# Minibinder mutations against archaeal ribosomal protein eS24

The target was the archaeal small ribosomal subunit protein eS24.

Target sequence: MEIEIQKQIEVPLLNRQRVSVMVTYDGGATPSILQFKDIIASKLKIQKDLIAIRHVYQSYGFPKAKVIVHIYKTREELLRLEKLKKVERKQVEAAKKAAEEKAKAEAKKGAE

Starting binder: SDEESEDEFARVVKETERGYKELKESGKLTKEALIRMFIRLAPRLVPDQIEELMEIFIVIFAKV

The two are predicted to dock like this:
């Protein structure tokens, strides 16, 4: 199984590193999330408790996948950010929807 | 391409950081200003990346 680091992006506001990795595996079935985590942590020489597999993009017809990995400096930060609740997301979505409705109402008022 | 999409995500993250700092330093850091920034930046990204951008905004939204 071969691993190539394609891109590394620092996200200082989250104390997180985002790493894009290409994984090529020999002729077998697509690895599980746990298998990706084990091999990527080993390659990067980072404790697997400090990484989270965010996305896996399997290449159609080829034994390779692009894997998006989040790397944290502490276990505490990982647990906090990877467990953000749906309520917190809905608060931002509600504010976004309210802003869009306000912009729509202002456009309608100007058209009268 | 995937490479262009990752480069664009990197640019959006940097713009978010810069915009947050500017709003904070100018005293204009409000939830409304953060939402306007999210609405402006999110369309440049694919859906999975928009979810990642949302996480950034959730964290800074809580600071207002």

All structures and binding outcomes here were computed predictions, not measurements.

## I35→D, D48→N and E51→Q

I35→D, D48→N and E51→Q gave a likely poorer binder than the starting sequence, which remained the working design. On helix 2, D35 lost isoleucine's contact with target A95. On helix 3, N48 stayed against target H55 and Y57, adding a hydrogen bond to H55, while position 51 still only grazed target R54. Lost hydrophobic contact, or less negative charge near that arginine, may have been responsible.

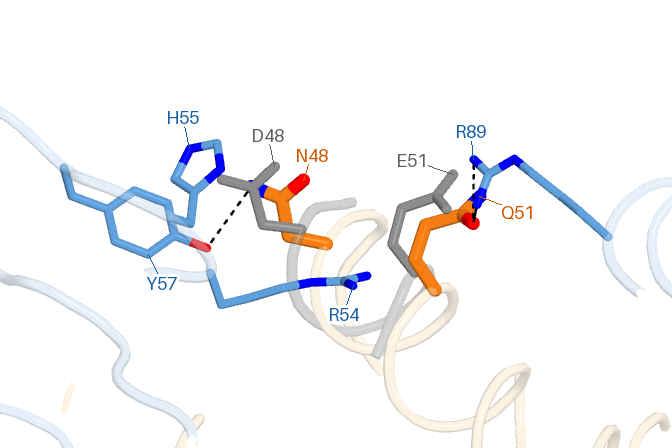
D48→N and E51→Q near target R54, H55 and Y57, with old side chains gray, new ones orange and target residues blue. The close-ups each come from a single predicted structure, whose polar contacts are dashed; some don't hold up in repeat predictions, and the text doesn't count them.

## A10→T, F38→R and I60→L

Once A10→T, F38→R and I60→L were introduced, predicted binding tightened, and this mutant became the working design. T10 on helix 1 and L60 on helix 3 kept their predecessors' partners, target I9 and L13, while position 38 stayed clear of the target. Binder E52 and the D48 backbone gained hydrogen bonds to target H55, suggesting an indirect benefit that could not be assigned to one mutation.

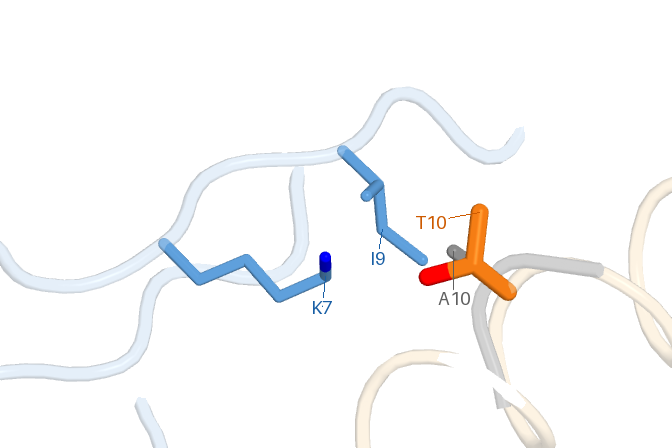
A10→T beside target K7 and I9.

## E6→D, Y20→F and D48→Q

The predicted effect of E6→D, Y20→F and D48→Q was strongly unfavorable, and no reliable bound arrangement emerged. Previously, binder E6 had formed salt bridges with target R18 and K66, Y20 had rested on target L13, and D48 had held target H55 and Y57. Disturbing these anchors together may have been too much.

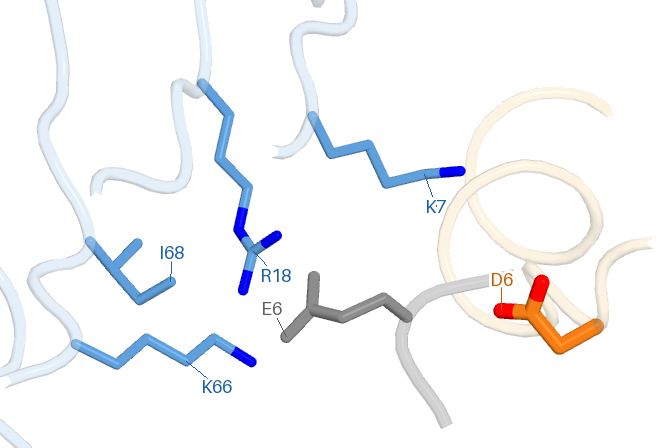
E6→D, overlaid on the earlier pose, near target K7, R18, K66 and I68.

## T10→S, E51→Q and E52→N

T10→S, E51→Q and E52→N made a likely much poorer binder. S10 still touched target I9, but Q51 lost the salt bridge to target R54. N52 hydrogen-bonded to target R16 and H70 while giving up glutamate's pairing with R18 and contacts with R54 and H55. Neutral amides were probably poor substitutes for acids among these arginines.

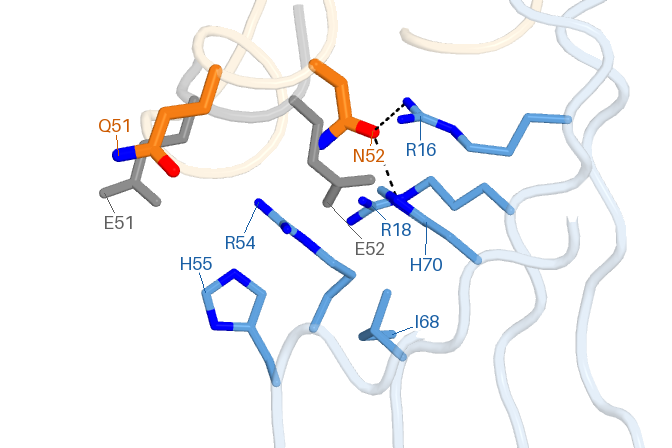
E52→N and E51→Q among target R16, R18, R54, H55 and H70.

## R11→E, A33→V and E51→D

With R11→E, A33→V and E51→D in place, the binder was predicted to be weaker. Positions 11 and 33 had no lasting target contact before or after. D51 kept its charge but lost the salt bridge to target R54, suggesting that side-chain reach mattered here too.

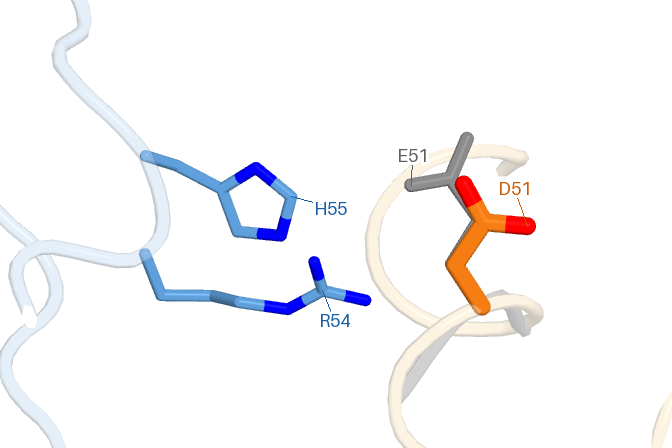
E51→D beside target R54 and H55.

## V13→H, Y20→F and V59→L

The computed effect of V13→H, Y20→F and V59→L was strongly unfavorable. Binder V13 had sat against target V11, which the larger, polar histidine only brushed, and F20 lost tyrosine's contact with target L13. L59 kept target L14 and also reached L84 and K85. The binder shifted position, perhaps because the bulkier residues no longer fitted the hydrophobic patch.

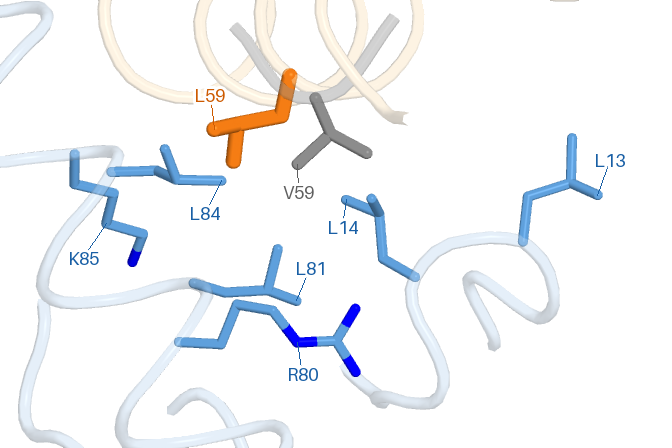
V59→L near target L13, L14, L84 and K85.

## T10→I, E17→L and A62→L

T10→I, E17→L and A62→L yielded a likely poorer binder. I10 and L62 merely retained target I9 and L84, while L17 kept target L13 but lost P12. Binder V13 also left target V11, and binder E6 lost its pairing with target K66. The added hydrophobicity apparently bought no new partners.

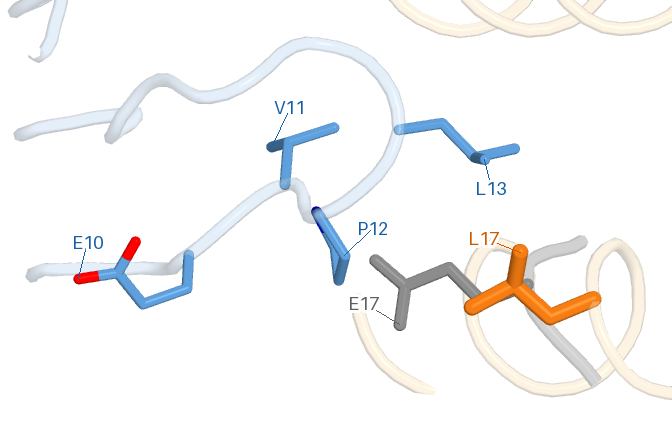
E17→L beside target V11, P12 and L13.

## T10→Q, T30→S and I35→F

After T10→Q, T30→S and I35→F, modelled binding weakened. Q10 stayed on target I9, while position 30, in a loop, and position 35 had no persistent target contact either way. Elsewhere, binder D48 and E52 gained salt bridges, but Y20 lost target L13 and E52 lost target R54. These mixed changes did not clearly explain the decline.

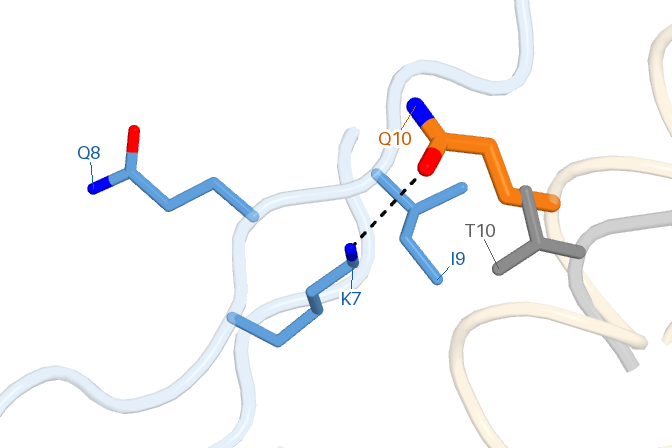
T10→Q beside target K7, Q8 and I9.

## A42→E

The predicted effect of A42→E was essentially neutral, and it was not kept. Alanine on helix 2 had made no stable target contact, whereas glutamate paired with target K96. Binder R38 paired with target E93 but also approached the like-charged K96, and binder E51 lost its salt bridge to target R54. Gains and losses plausibly cancelled.

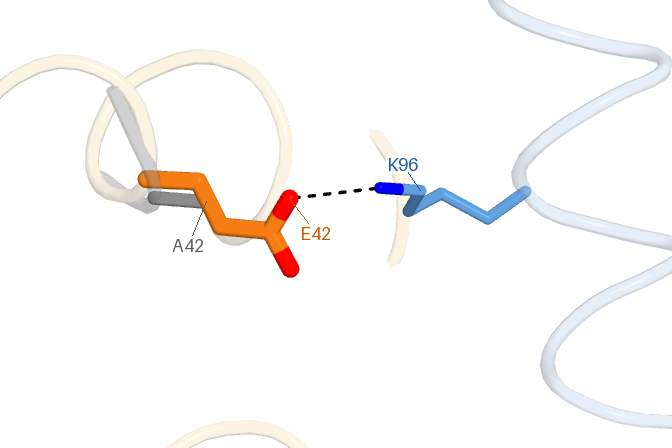
A42→E beside target K96, with the old binder overlaid on the new pose.

## T10→E, G19→A and E55→D

T10→E, G19→A and E55→D produced a likely better binder, which became the working design. Binder E10 retained target I9 and added a salt bridge to K7. A19, like glycine, stayed off the target but may have steadied helix 1. D55 preserved glutamate's salt bridges to target R16, R54 and K85. The new pairing with K7 was a plausible contributor, though it was not tested alone.

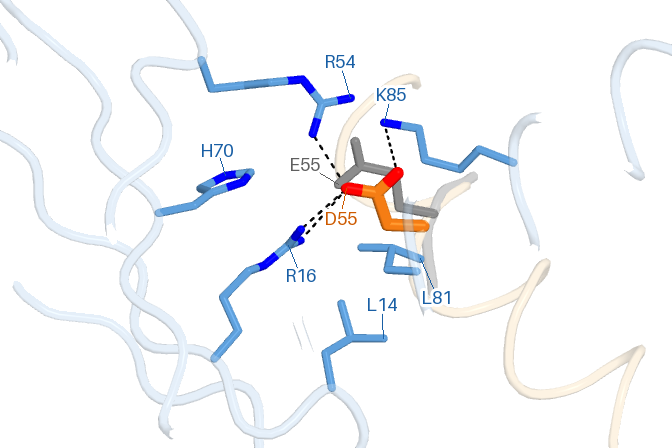
E55→D among target R16, R54, L81 and K85.

## E52→D

Once E52→D was introduced, predicted binding tightened, and the mutation was carried forward. Glutamate had lain against target R18, R54, H55 and H70. Aspartate gave up R54 and H55, but kept the R18 salt bridge and H70 hydrogen bond and also paired with R16. Binder D48 and E51 gained salt bridges to target R18 and R54, respectively. The shorter acid seemed to suit this crowded basic site, letting its neighbors engage as well.

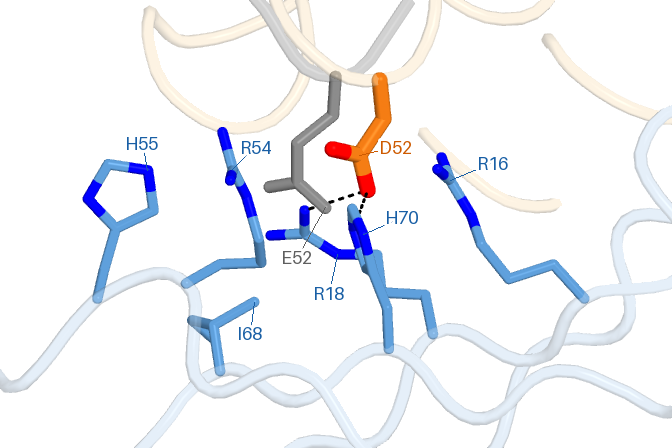
E52→D among target R16, R18, R54, H55 and H70.

## R38→F, D52→E and D55→E

The modelled effect of R38→F, D52→E and D55→E was strongly unfavorable. F38 touched target K96, which arginine had not, and E55 paired with target R54 but left L81. E52 lost target R16, while binder D48 and E51 lost their salt bridges. Undoing the network around position 52 probably accounted for part of the drop.

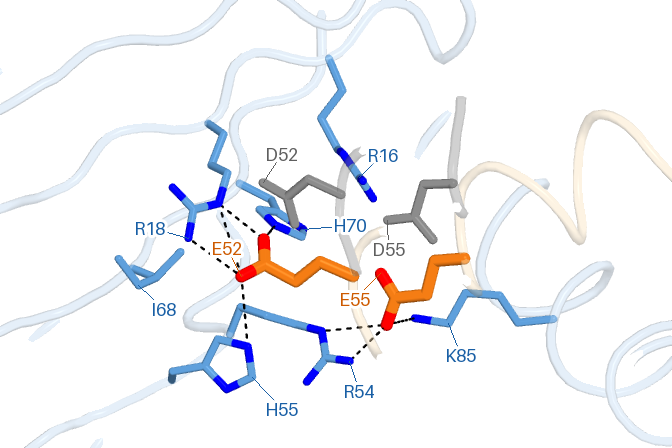
D52→E and D55→E near target R16, R18, R54, H70 and K85.

## E51→D, D52→E and D55→E

E51→D, D52→E and D55→E gave a likely poorer binder, despite preserving charge. D51 lost its bonds to target R54 and H55, and E52 again lost R16, although E55 picked up R54. This was consistent with a preference for the longer acid at 51 and the shorter at 52.

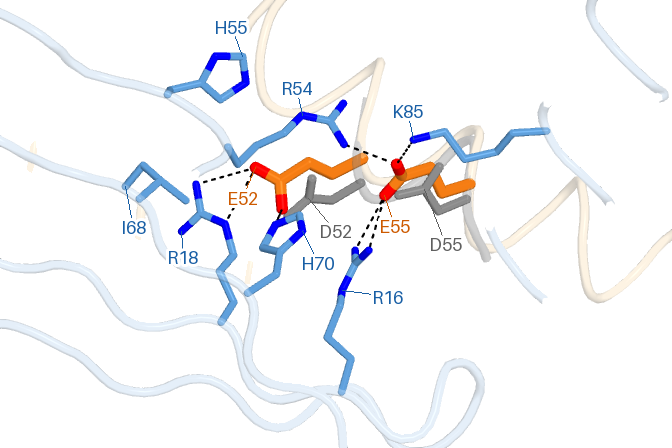
D55→E and D52→E near target R16, R18, R54, H70 and K85.

## E51→P, D52→M and L60→D

With E51→P, D52→M and L60→D, predicted binding became far weaker, and the binder found no dependable placement. The mutations removed the acids serving target R54, R16 and R18, and put a charge where leucine had met target L13. Proline may also have distorted helix 3.

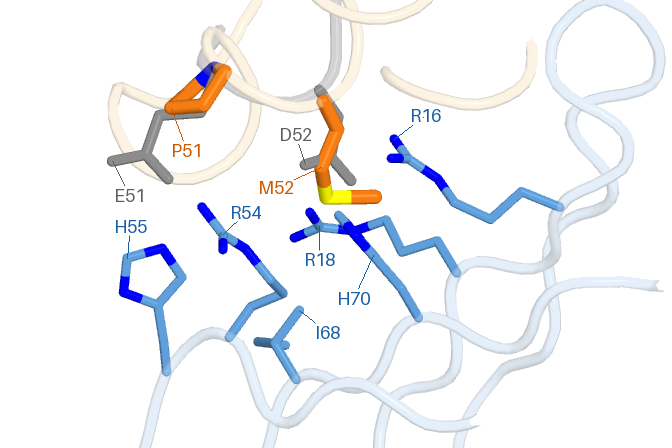
D52→M and E51→P, overlaid on the earlier pose, near target R16, R18, R54 and H70.

## D55→E

The computed effect of D55→E alone was negligible, and D55 was retained. Glutamate kept target R16, L81 and K85 and added a salt bridge to R54, while binder D52 lost some contact with target H70. Either acid seemed acceptable, suggesting that the declines in the triple mutants containing D55→E arose mainly from their other mutations.

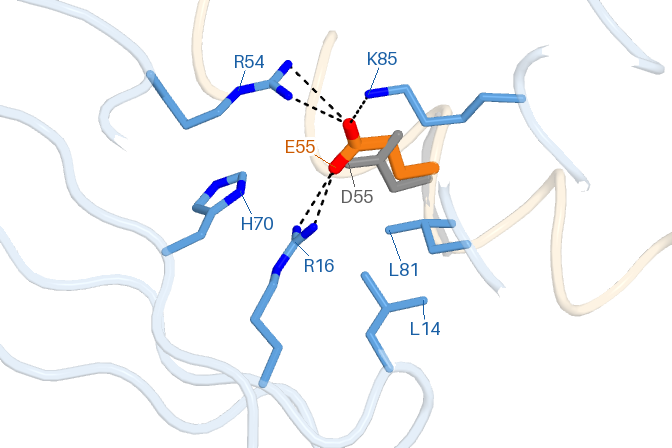
D55→E among target R16, R54, L81 and K85.

## E6→Q, E51→P and D52→N

E6→Q, E51→P and D52→N made a likely much poorer binder. Q6 exchanged its salt bridge with target R18 for contact with K7, and P51 lost target R54 and H55. N52 hydrogen-bonded to target R16 but lost R18 and H70. Neutralizing these acids probably undermined the interface, perhaps compounded by proline within the helix.

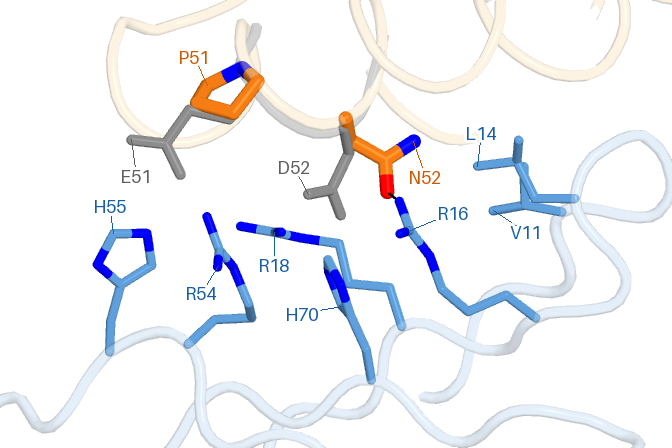
D52→N and E51→P near target R16, R18, R54, H55 and H70.

## The resulting design

The best design was the E52→D mutant, which differed from the start by A10→E, G19→A, F38→R, E52→D, E55→D and I60→L. It had a confidently modelled interface and was predicted to bind far better than the starting sequence.

Final binder: SDEESEDEFERVVKETERAYKELKESGKLTKEALIRMRIRLAPRLVPDQIEDLMDIFIVLFAKV

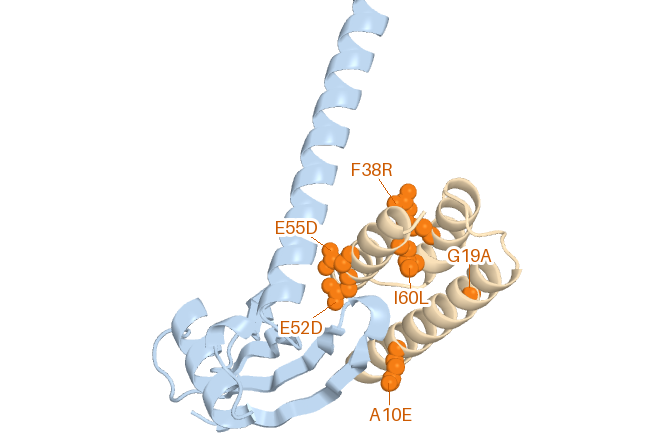
The whole final complex, with the target pale blue, the binder pale orange and side chains that differ from the start shown as orange spheres.

## What eS24 wants from a binder

The predictions favored acids along binder helix 3, facing the target's basic strands. The clearest preference, isolated by a single mutation, was aspartate over glutamate at 52, meeting target R16, R18 and H70. Around it, the favored design placed D48 against target R18, H55 and Y57, E51 within reach of R54 and H55, and an acid of either length at 55 against R16 and K85. On helix 1, binder D2 paired with target K66, E6 with R18, and D7 and E10 with K7.

The predictions also favored preserving the neighboring nonpolar contacts. Binder F9 met target I9, while aliphatic V13, I56, V59 and L60 covered target V11, L13 and L14, and I58 met L84. Binder E17 and Y20 flanked target L13.

Mutants that neutralized the acids at 6, 48, 51 or 52, placed proline in helix 3, enlarged V13 and V59, or put a charge at 60 were all predicted to bind worse, although these mutations were tested only in combinations. An extra salt bridge from helix 2 brought no predicted gain, so the models favored refining the fit of helices 1 and 3.